# Reading a minibinder interface on a CheX-like protein

A loop tyrosine is the landmark of this site on the chemotaxis phosphatase CheX-like protein from Desulfobotulus. Near it lie a proline, a valine and several acidic side chains, facing a 71-residue minibinder.

Target sequence: MEQNLKKAMQNSISEVLGTMFYMPLEFDPDETLSGSRLLSLPDIQASILCFDGPFSGCLVMLVPGELLALMTADFMGEREVSAMDMEGTLKEITNMVAGNTFSNYDCHMEFCLGIPEIIDAANGSHGVFSRKGIFLMVESVDGPLGVWMGLGA

Starting binder: MSKLKFLRSFFDQAVEMLPKVVKRDPKAAQKYFDKAMKAVDLMRKEYPDDPEVQEEAKEMEKEAYEVMSKA

Computed backbone of the complex, before any changes:
């Protein structure tokens, strides 16, 4: 389960970021959530989508604010973007990554996906970050980002 | 994976897309070309005192322009 789910997450992230943002990327297999320092960044932006089905959990996109601003500007074709535009883009990325992950994982499993919401991820205080889970550190030409799947209810 | 290995991978991923998209979507081709060149620029910036990396960045830049011109 865990290895196949991680691979599905990797494929989904590559597909979504590649098609929406023309983003070459690699995964850093040696990084952990706590070791990555993403949660230490004061400008870290986070969007959570919770799911239920054969197993339950939440998927969290972790994107530094500077990177998210660049991604939002590129996605919208604008030079300047509002905080609302950035939140909307991050939610859309989260929704697509979650949907594609479970489609890639097993198309016969039925999952109920929630609606993405912005959360405060600074200092890792949100309870989702203390669950068991899968962390992917994503390196890109435009900077790093992270994806956390916290498993359980 | 080293930072240099990441930058090479980013470049290769972007350049591989150029011949696949240039006729159907020239704007996407330009975006991939810009990403390839950003990887080259980062190699130059992050390894300023490494002549082998500087020569490699020069060859990669030449390759990106050649691929773009043939499409």
């Amino acid at each position: 389960m865990e290895q196949n789910l991680k691979k599905a997450m990797q494929n989904s992230i590559s597909e979504v970021l590649g098609t929406m943002f023309y983003m070459p990327l690699e995964f850093d297999p040696d990084e952990t959530l706590s070791g990555s320092r993403l949660l230490s960044l004061p400008d870290i932006q986070a969007s959570i989508l919770c799911f239920d089905g054969p197993f339950s959990g939440c998927l969290v996109m972790l994107v530094p604010g500077e990177l998210l601003a660049l991604m939002t500007a590129d996605f919208m074709g604008e030079r300047e973007v509002s905080a609302m535009d950035m939140e909307g883009t991050l939610k859309e990325i989260t929704n697509m990554v979650a949907g594609n992950t479970f489609s890639n994982y097993d198309c016969h499993m039925e999952f109920c996906l929630g609606i993405p919401e912005i959360i405060d991820a600074a200092n890792g205080s949100h309870g989702v970050f203390s669950r068991k889970g899968i962390f992917l550190m994503v390196e890109s030409v435009d900077g790093p980002l992270g994806v956390w799947m916290g498993l359980g209810a | 994976m080293s930072k240099l290995k990441f930058l090479r991978s980013f470049f290769d991923q972007a350049v591989e897309m150029l011949p696949k998209v240039v006729k159907r979507d020239p704007k996407a081709a330009q975006k991939y070309f810009d990403k390839a060149m950003k990887a080259v620029d980062l190699m130059r910036k992050e390894y300023p005192d490494d002549p082998e990396v500087q020569e490699e960045a020069k060859e990669m830049e030449k390759e990106a322009y050649e691929v773009m011109s043939k499409a």

All structures and effects on binding described here are computed, not measured.

Initially, the binder's first helix lies against target Pro24, Leu25 and Glu26, with binder Phe10 also reaching Glu139, Ser140 and Val141. Its second helix covers target Tyr22 and offers lysines to target Asp74 and Asp142. Each mutant is built on and compared with the reference, meaning the best design so far. Edits always refer to the binder.

## The two contact helices

The model suggests that p.Lys31Met with p.Lys35Leu leaves affinity far lower than before. These second-helix lysines form salt bridges with target Asp74 and Asp142, respectively. The mutant has no reliable pose, so lost charge pairing is only a plausible explanation.

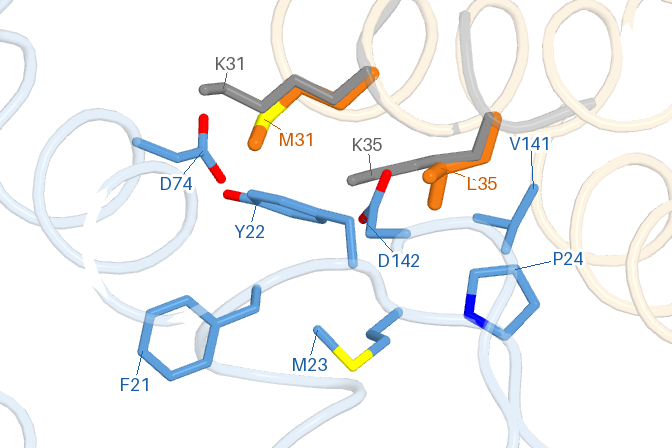
Edits p.Lys31Met and p.Lys35Leu are overlaid on the reference pose, with old side chains gray, new ones orange and target residues, including Tyr22, Asp74 and Asp142, blue. Dashes in these pictures mark polar contacts in a single prediction; the text goes by what most predictions agree on, which may be fewer bonds.

The edit p.Phe10Tyr likely makes the binder much looser than the reference. The original ring nestles between the target segments carrying Pro24 and Val141, and the mutant cannot be placed with confidence. Perhaps the added hydroxyl lacks room or a hydrogen-bond partner.

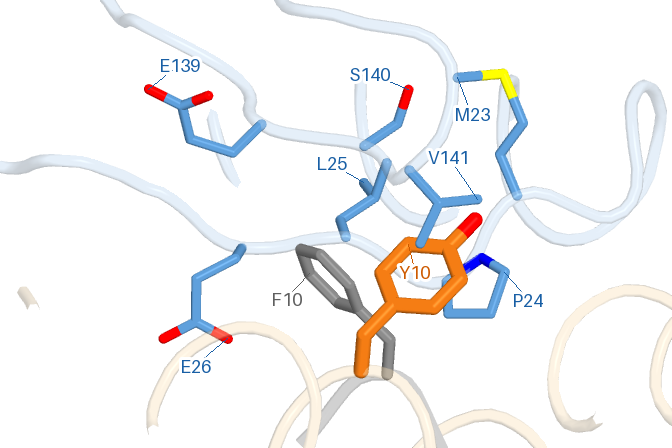
Edit p.Phe10Tyr is shown among target Pro24, Leu25, Glu139 and Val141.

Modeling suggests that, with p.Phe6Val and p.Lys20Leu in the first helix, the binder gains affinity. Val6 keeps the contact with target Glu26 but gives up Glu139, while position 20 has no lasting target contact either way. Binder Lys35 gains a salt bridge to target Asp74, which may help, though neither edit can be credited alone. Both carry forward into the new reference.

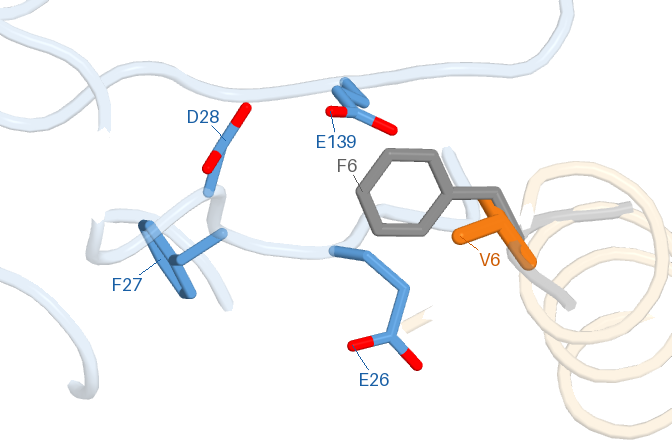
Edit p.Phe6Val appears beside target Glu26 and Glu139.

## Facing the target aspartates

Predicted affinity ends up far lower with p.Lys31Trp and p.Leu42Phe. In the reference, Lys31 rests on target Tyr22 and pairs with Asp74, while Leu42 only grazes target Val141. No dependable pose emerges, so lost charge and added bulk both remain suspects.

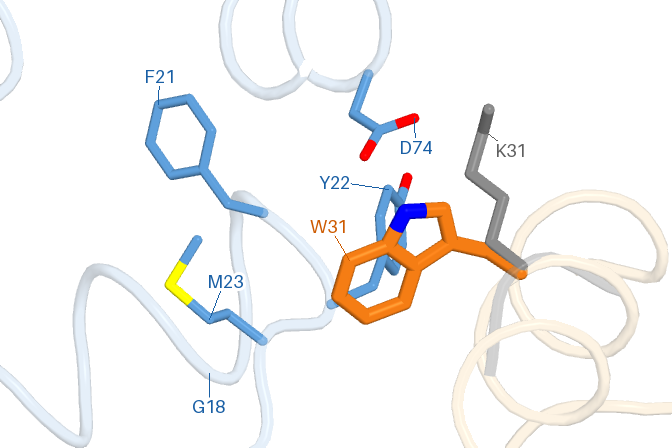
Edit p.Lys31Trp is overlaid on the reference pose near target Tyr22 and Asp74.

On its own, p.Lys35Glu likely makes a much looser binder. Glutamate still touches target Tyr22 and Pro24, but it loses the bridges to Asp74 and Asp142 and puts negative charge near Asp142. Repulsion is the natural inference.

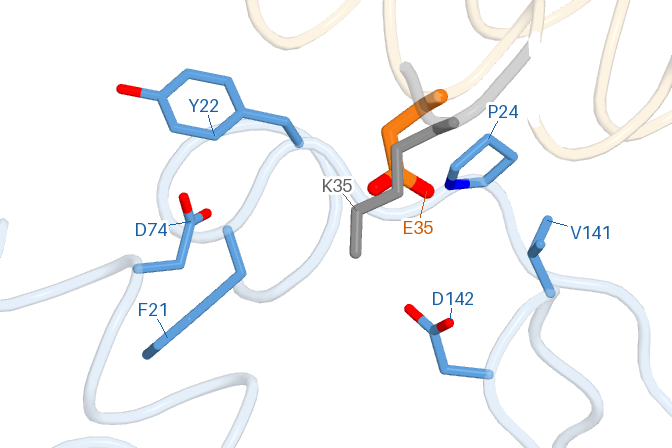
Edit p.Lys35Glu is shown with target Tyr22, Asp74 and Asp142.

With p.Lys31Phe and p.Lys38Ala, the binder loses a great deal of modeled affinity. Neither replacement can make the lysines' salt bridges to target Asp74 and Asp142. That may explain the loss, but the mutant's placement is uncertain and the edits cannot be separated.

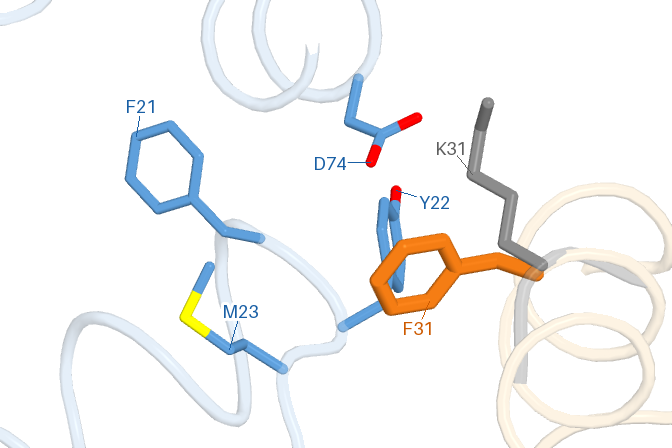
Edit p.Lys31Phe is superimposed on the reference pose beside target Tyr22 and Asp74.

The model suggests that p.Lys35Met with p.Ala39Val leaves affinity about where it was. Methionine loses both salt bridges but still lies against target Pro24 and Val141, and position 39 only brushes Val141 before and after. A flexible neutral chain thus seems tolerable at 35, at least in this pairing. Neither edit is kept.

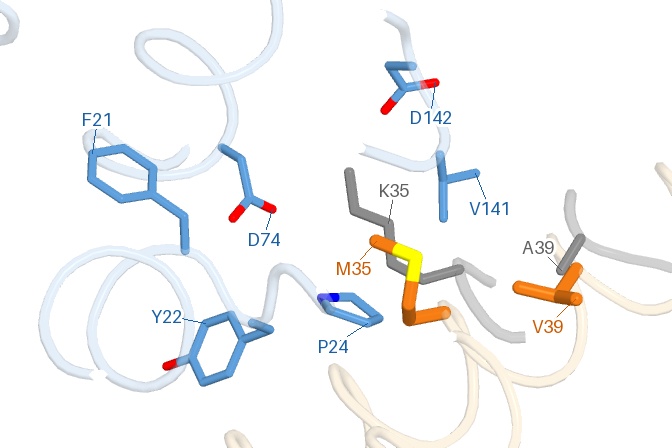
Edits p.Lys35Met and p.Ala39Val appear with target Pro24, Val141 and Asp142.

## Along the target strands

The edit p.Phe10His likely loosens binding greatly. Phenylalanine's packing around target Pro24, Leu25 and Val141 gives way to an unreliable pose. Histidine is aromatic but more polar, which suggests that having a ring is not enough here.

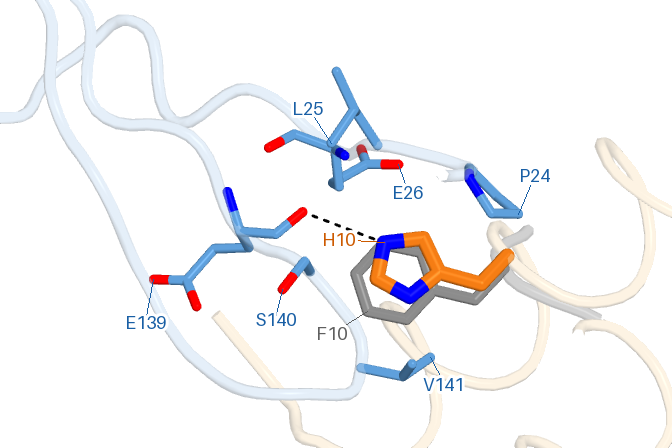
Edit p.Phe10His is shown among target Pro24, Leu25 and Val141.

Modeling suggests that the binder loses much of its affinity upon p.Gln13Leu. This first-helix glutamine leans on target Pro24 and hydrogen-bonds to the backbone of Leu25. Leucine's side chain cannot make that bond, which may be why no convincing pose appears.

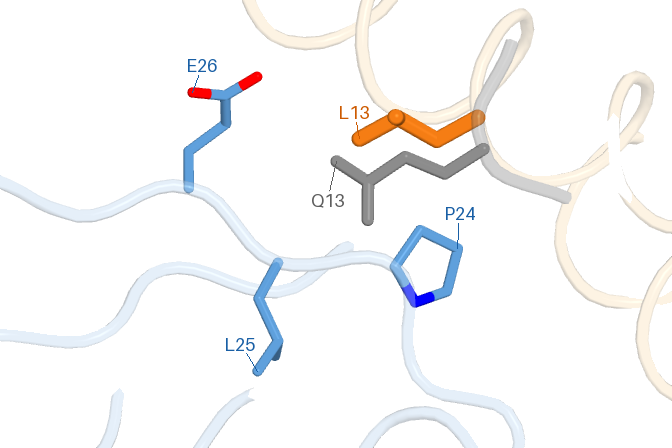
Edit p.Gln13Leu sits beside target Pro24, Leu25 and Glu26.

Together, p.Met1Leu and p.Phe10Asp leave computed affinity far lower. The original N-terminal methionine touches target Glu26, and Phe10 contacts both Glu26 and Glu139. Aspartate would plausibly sacrifice packing and repel those glutamates, though there is no trustworthy pose and neither edit is isolated.

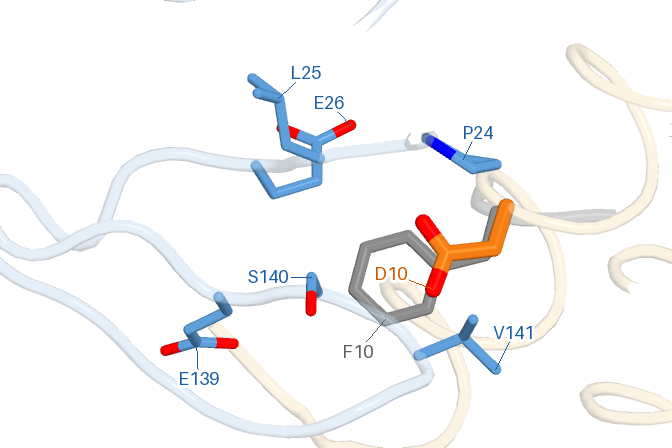
Edit p.Phe10Asp is overlaid on the reference pose near target Glu26 and Glu139.

## Around target Tyr22 and Pro24

The edit p.Tyr32Phe likely makes the binder neither tighter nor looser. The second-helix ring stays against target Tyr22 while losing its hydrogen bond to the backbone of target Gly18, so that bond appears dispensable. The reference keeps tyrosine.

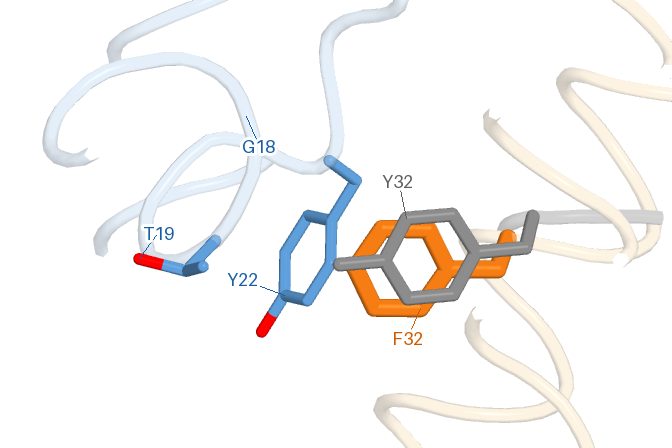
Edit p.Tyr32Phe is shown with target Gly18, Thr19 and Tyr22.

With p.Val6Asn and p.Lys31His, the binder roughly retains its predicted affinity. Asn6 still touches target Glu26, although binder Met1 no longer does. His31 lies against target Tyr22 and Asp74 without a salt bridge, so a polar contact may suffice there. Neither edit carries forward.

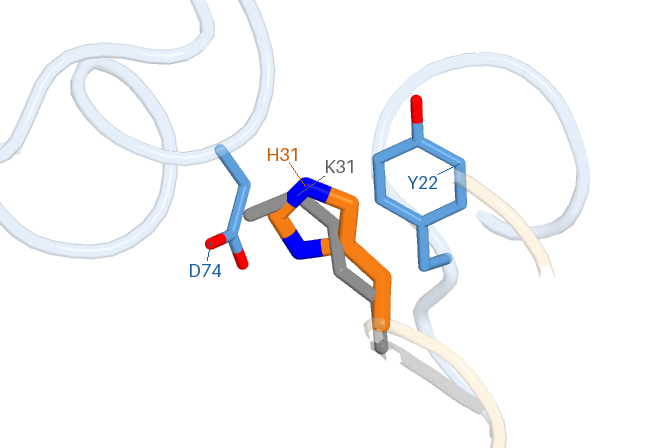
Edit p.Lys31His appears beside target Tyr22 and Asp74.

The model suggests that p.Ala28Val with p.Lys38Leu, both in the second helix, leaves affinity far lower. Val28 still meets target Tyr22, and Leu38 keeps target Val141 but loses the bridge to Asp142. Binder Tyr32 also loses its bond to target Gly18. Either edit could contribute.

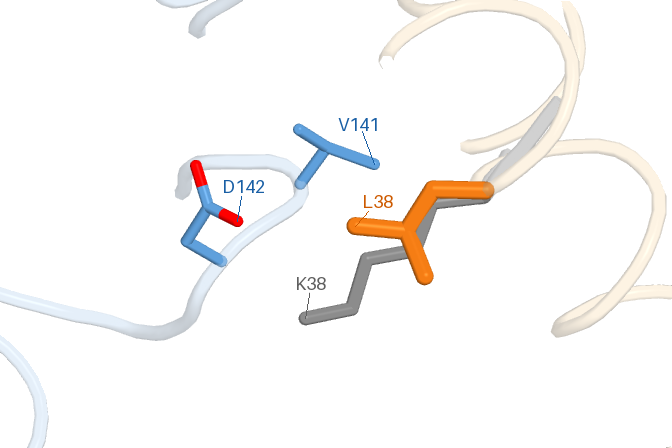
Edit p.Lys38Leu is shown with target Val141 and Asp142.

Combining p.Phe10Leu and p.Ala28Phe likely gives a looser binder. Leu10 keeps the ring's target partners except Glu139, while Phe28 touches target Tyr22 as alanine does. Crowding at 28 is possible, but this pair alone cannot assign the loss.

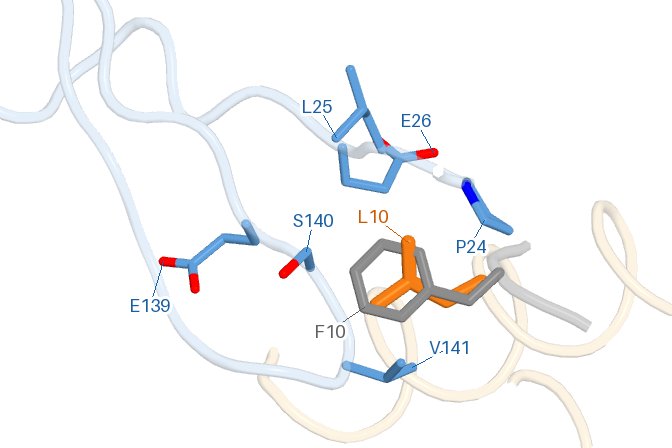
Edit p.Phe10Leu from the double mutant appears among target Pro24, Glu139 and Val141.

Modeling suggests that, with p.Phe10Leu alone, the binder retains about the same affinity. Contact with target Glu139 goes, as does binder Lys35's bridge to target Asp74, but leucine keeps the remaining packing. Hydrophobicity therefore seems to matter more than aromaticity at 10, and p.Ala28Phe probably explains the previous loss. The reference keeps Phe10.

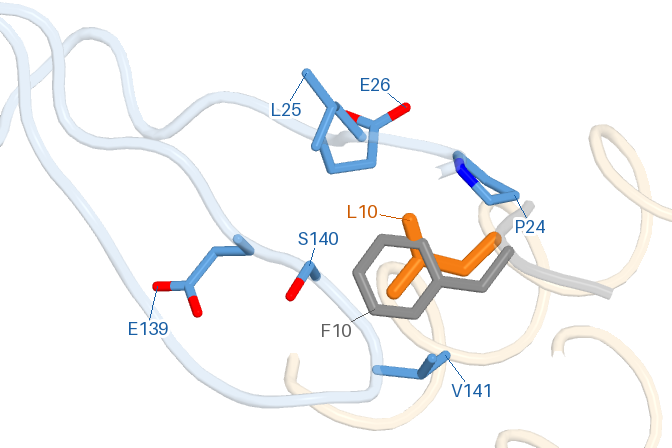
Edit p.Phe10Leu alone is shown with target Pro24, Leu25 and Val141.

By itself, p.Ala28Val leaves predicted affinity lower than before. Both side chains touch target Tyr22, so the contacts offer no explanation, though valine is bulkier and less suited to helices. The steeper drop alongside p.Lys38Leu suggests that binder Lys38 contributes too.

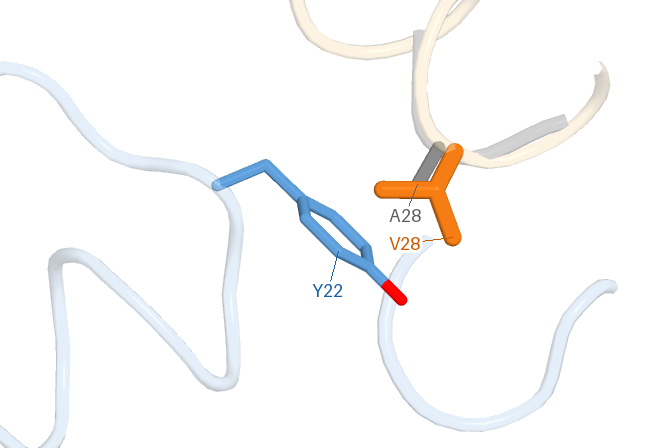
Edit p.Ala28Val sits beside target Tyr22.

The edit p.Ala28Met likely makes the binder looser than the reference. Contact with target Tyr22 again persists. Since methionine suits helices well, size is the better guess for what valine, phenylalanine and methionine have in common here.

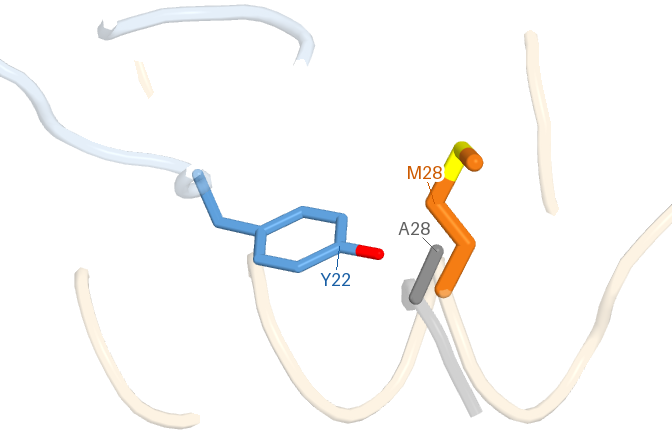
Edit p.Ala28Met is shown next to target Tyr22.

## The first helix behind the interface

Modeling suggests that the binder gains affinity upon p.Val15Ala. Neither side chain makes a persistent target contact, and binder Ala28 stops touching target Tyr22. The contacts do not explain the gain, though the helices may settle differently. This edit is kept.

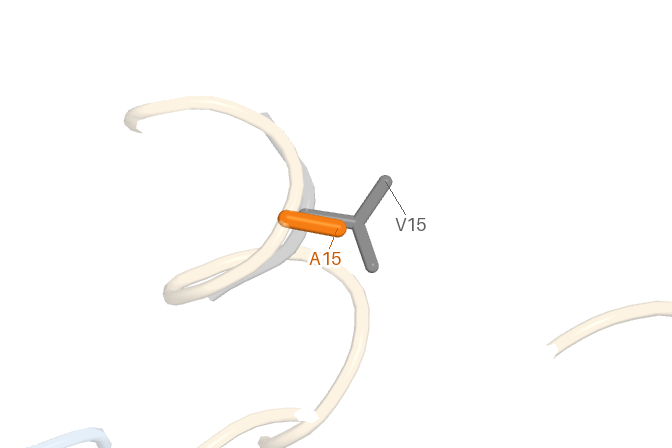
Edit p.Val15Ala is shown with no target residue near enough to draw.

## The whole interface

The best design overall carries p.Phe6Val, p.Val15Ala and p.Lys20Leu, and is predicted to bind far better than the start.

Final binder: MSKLKVLRSFFDQAAEMLPLVVKRDPKAAQKYFDKAMKAVDLMRKEYPDDPEVQEEAKEMEKEAYEVMSKA

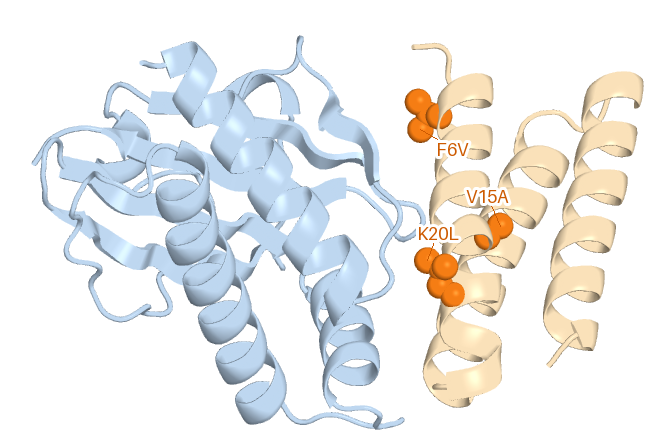
The final complex has the target in pale blue and the binder in pale orange, with side chains changed from the start as orange spheres.

On the binder's first helix, the predictions favor a hydrophobic phenylalanine or leucine at 10 and a glutamine at 13 that reaches the backbone of target Leu25. Binder Ser9 hydrogen-bonds to target Glu26, but its importance is untested. Position 6 appears not to need a ring. The favored Ala15 and Leu20, the latter tested only together with Val6, make positions outside the contact surface worth a look.

On the second helix, the predictions favor a small residue at 28, an aromatic ring at 32 against target Tyr22, and lysines at 31, 35 and 38 facing target Asp74 and Asp142. Not every salt bridge looks essential, since His31 and Met35 are each tolerated within a double mutant.

They argue against polar groups at binder position 10, leucine at 13, extra bulk at 28, negative charge at 35, and trading two interface lysines for hydrophobic residues at once.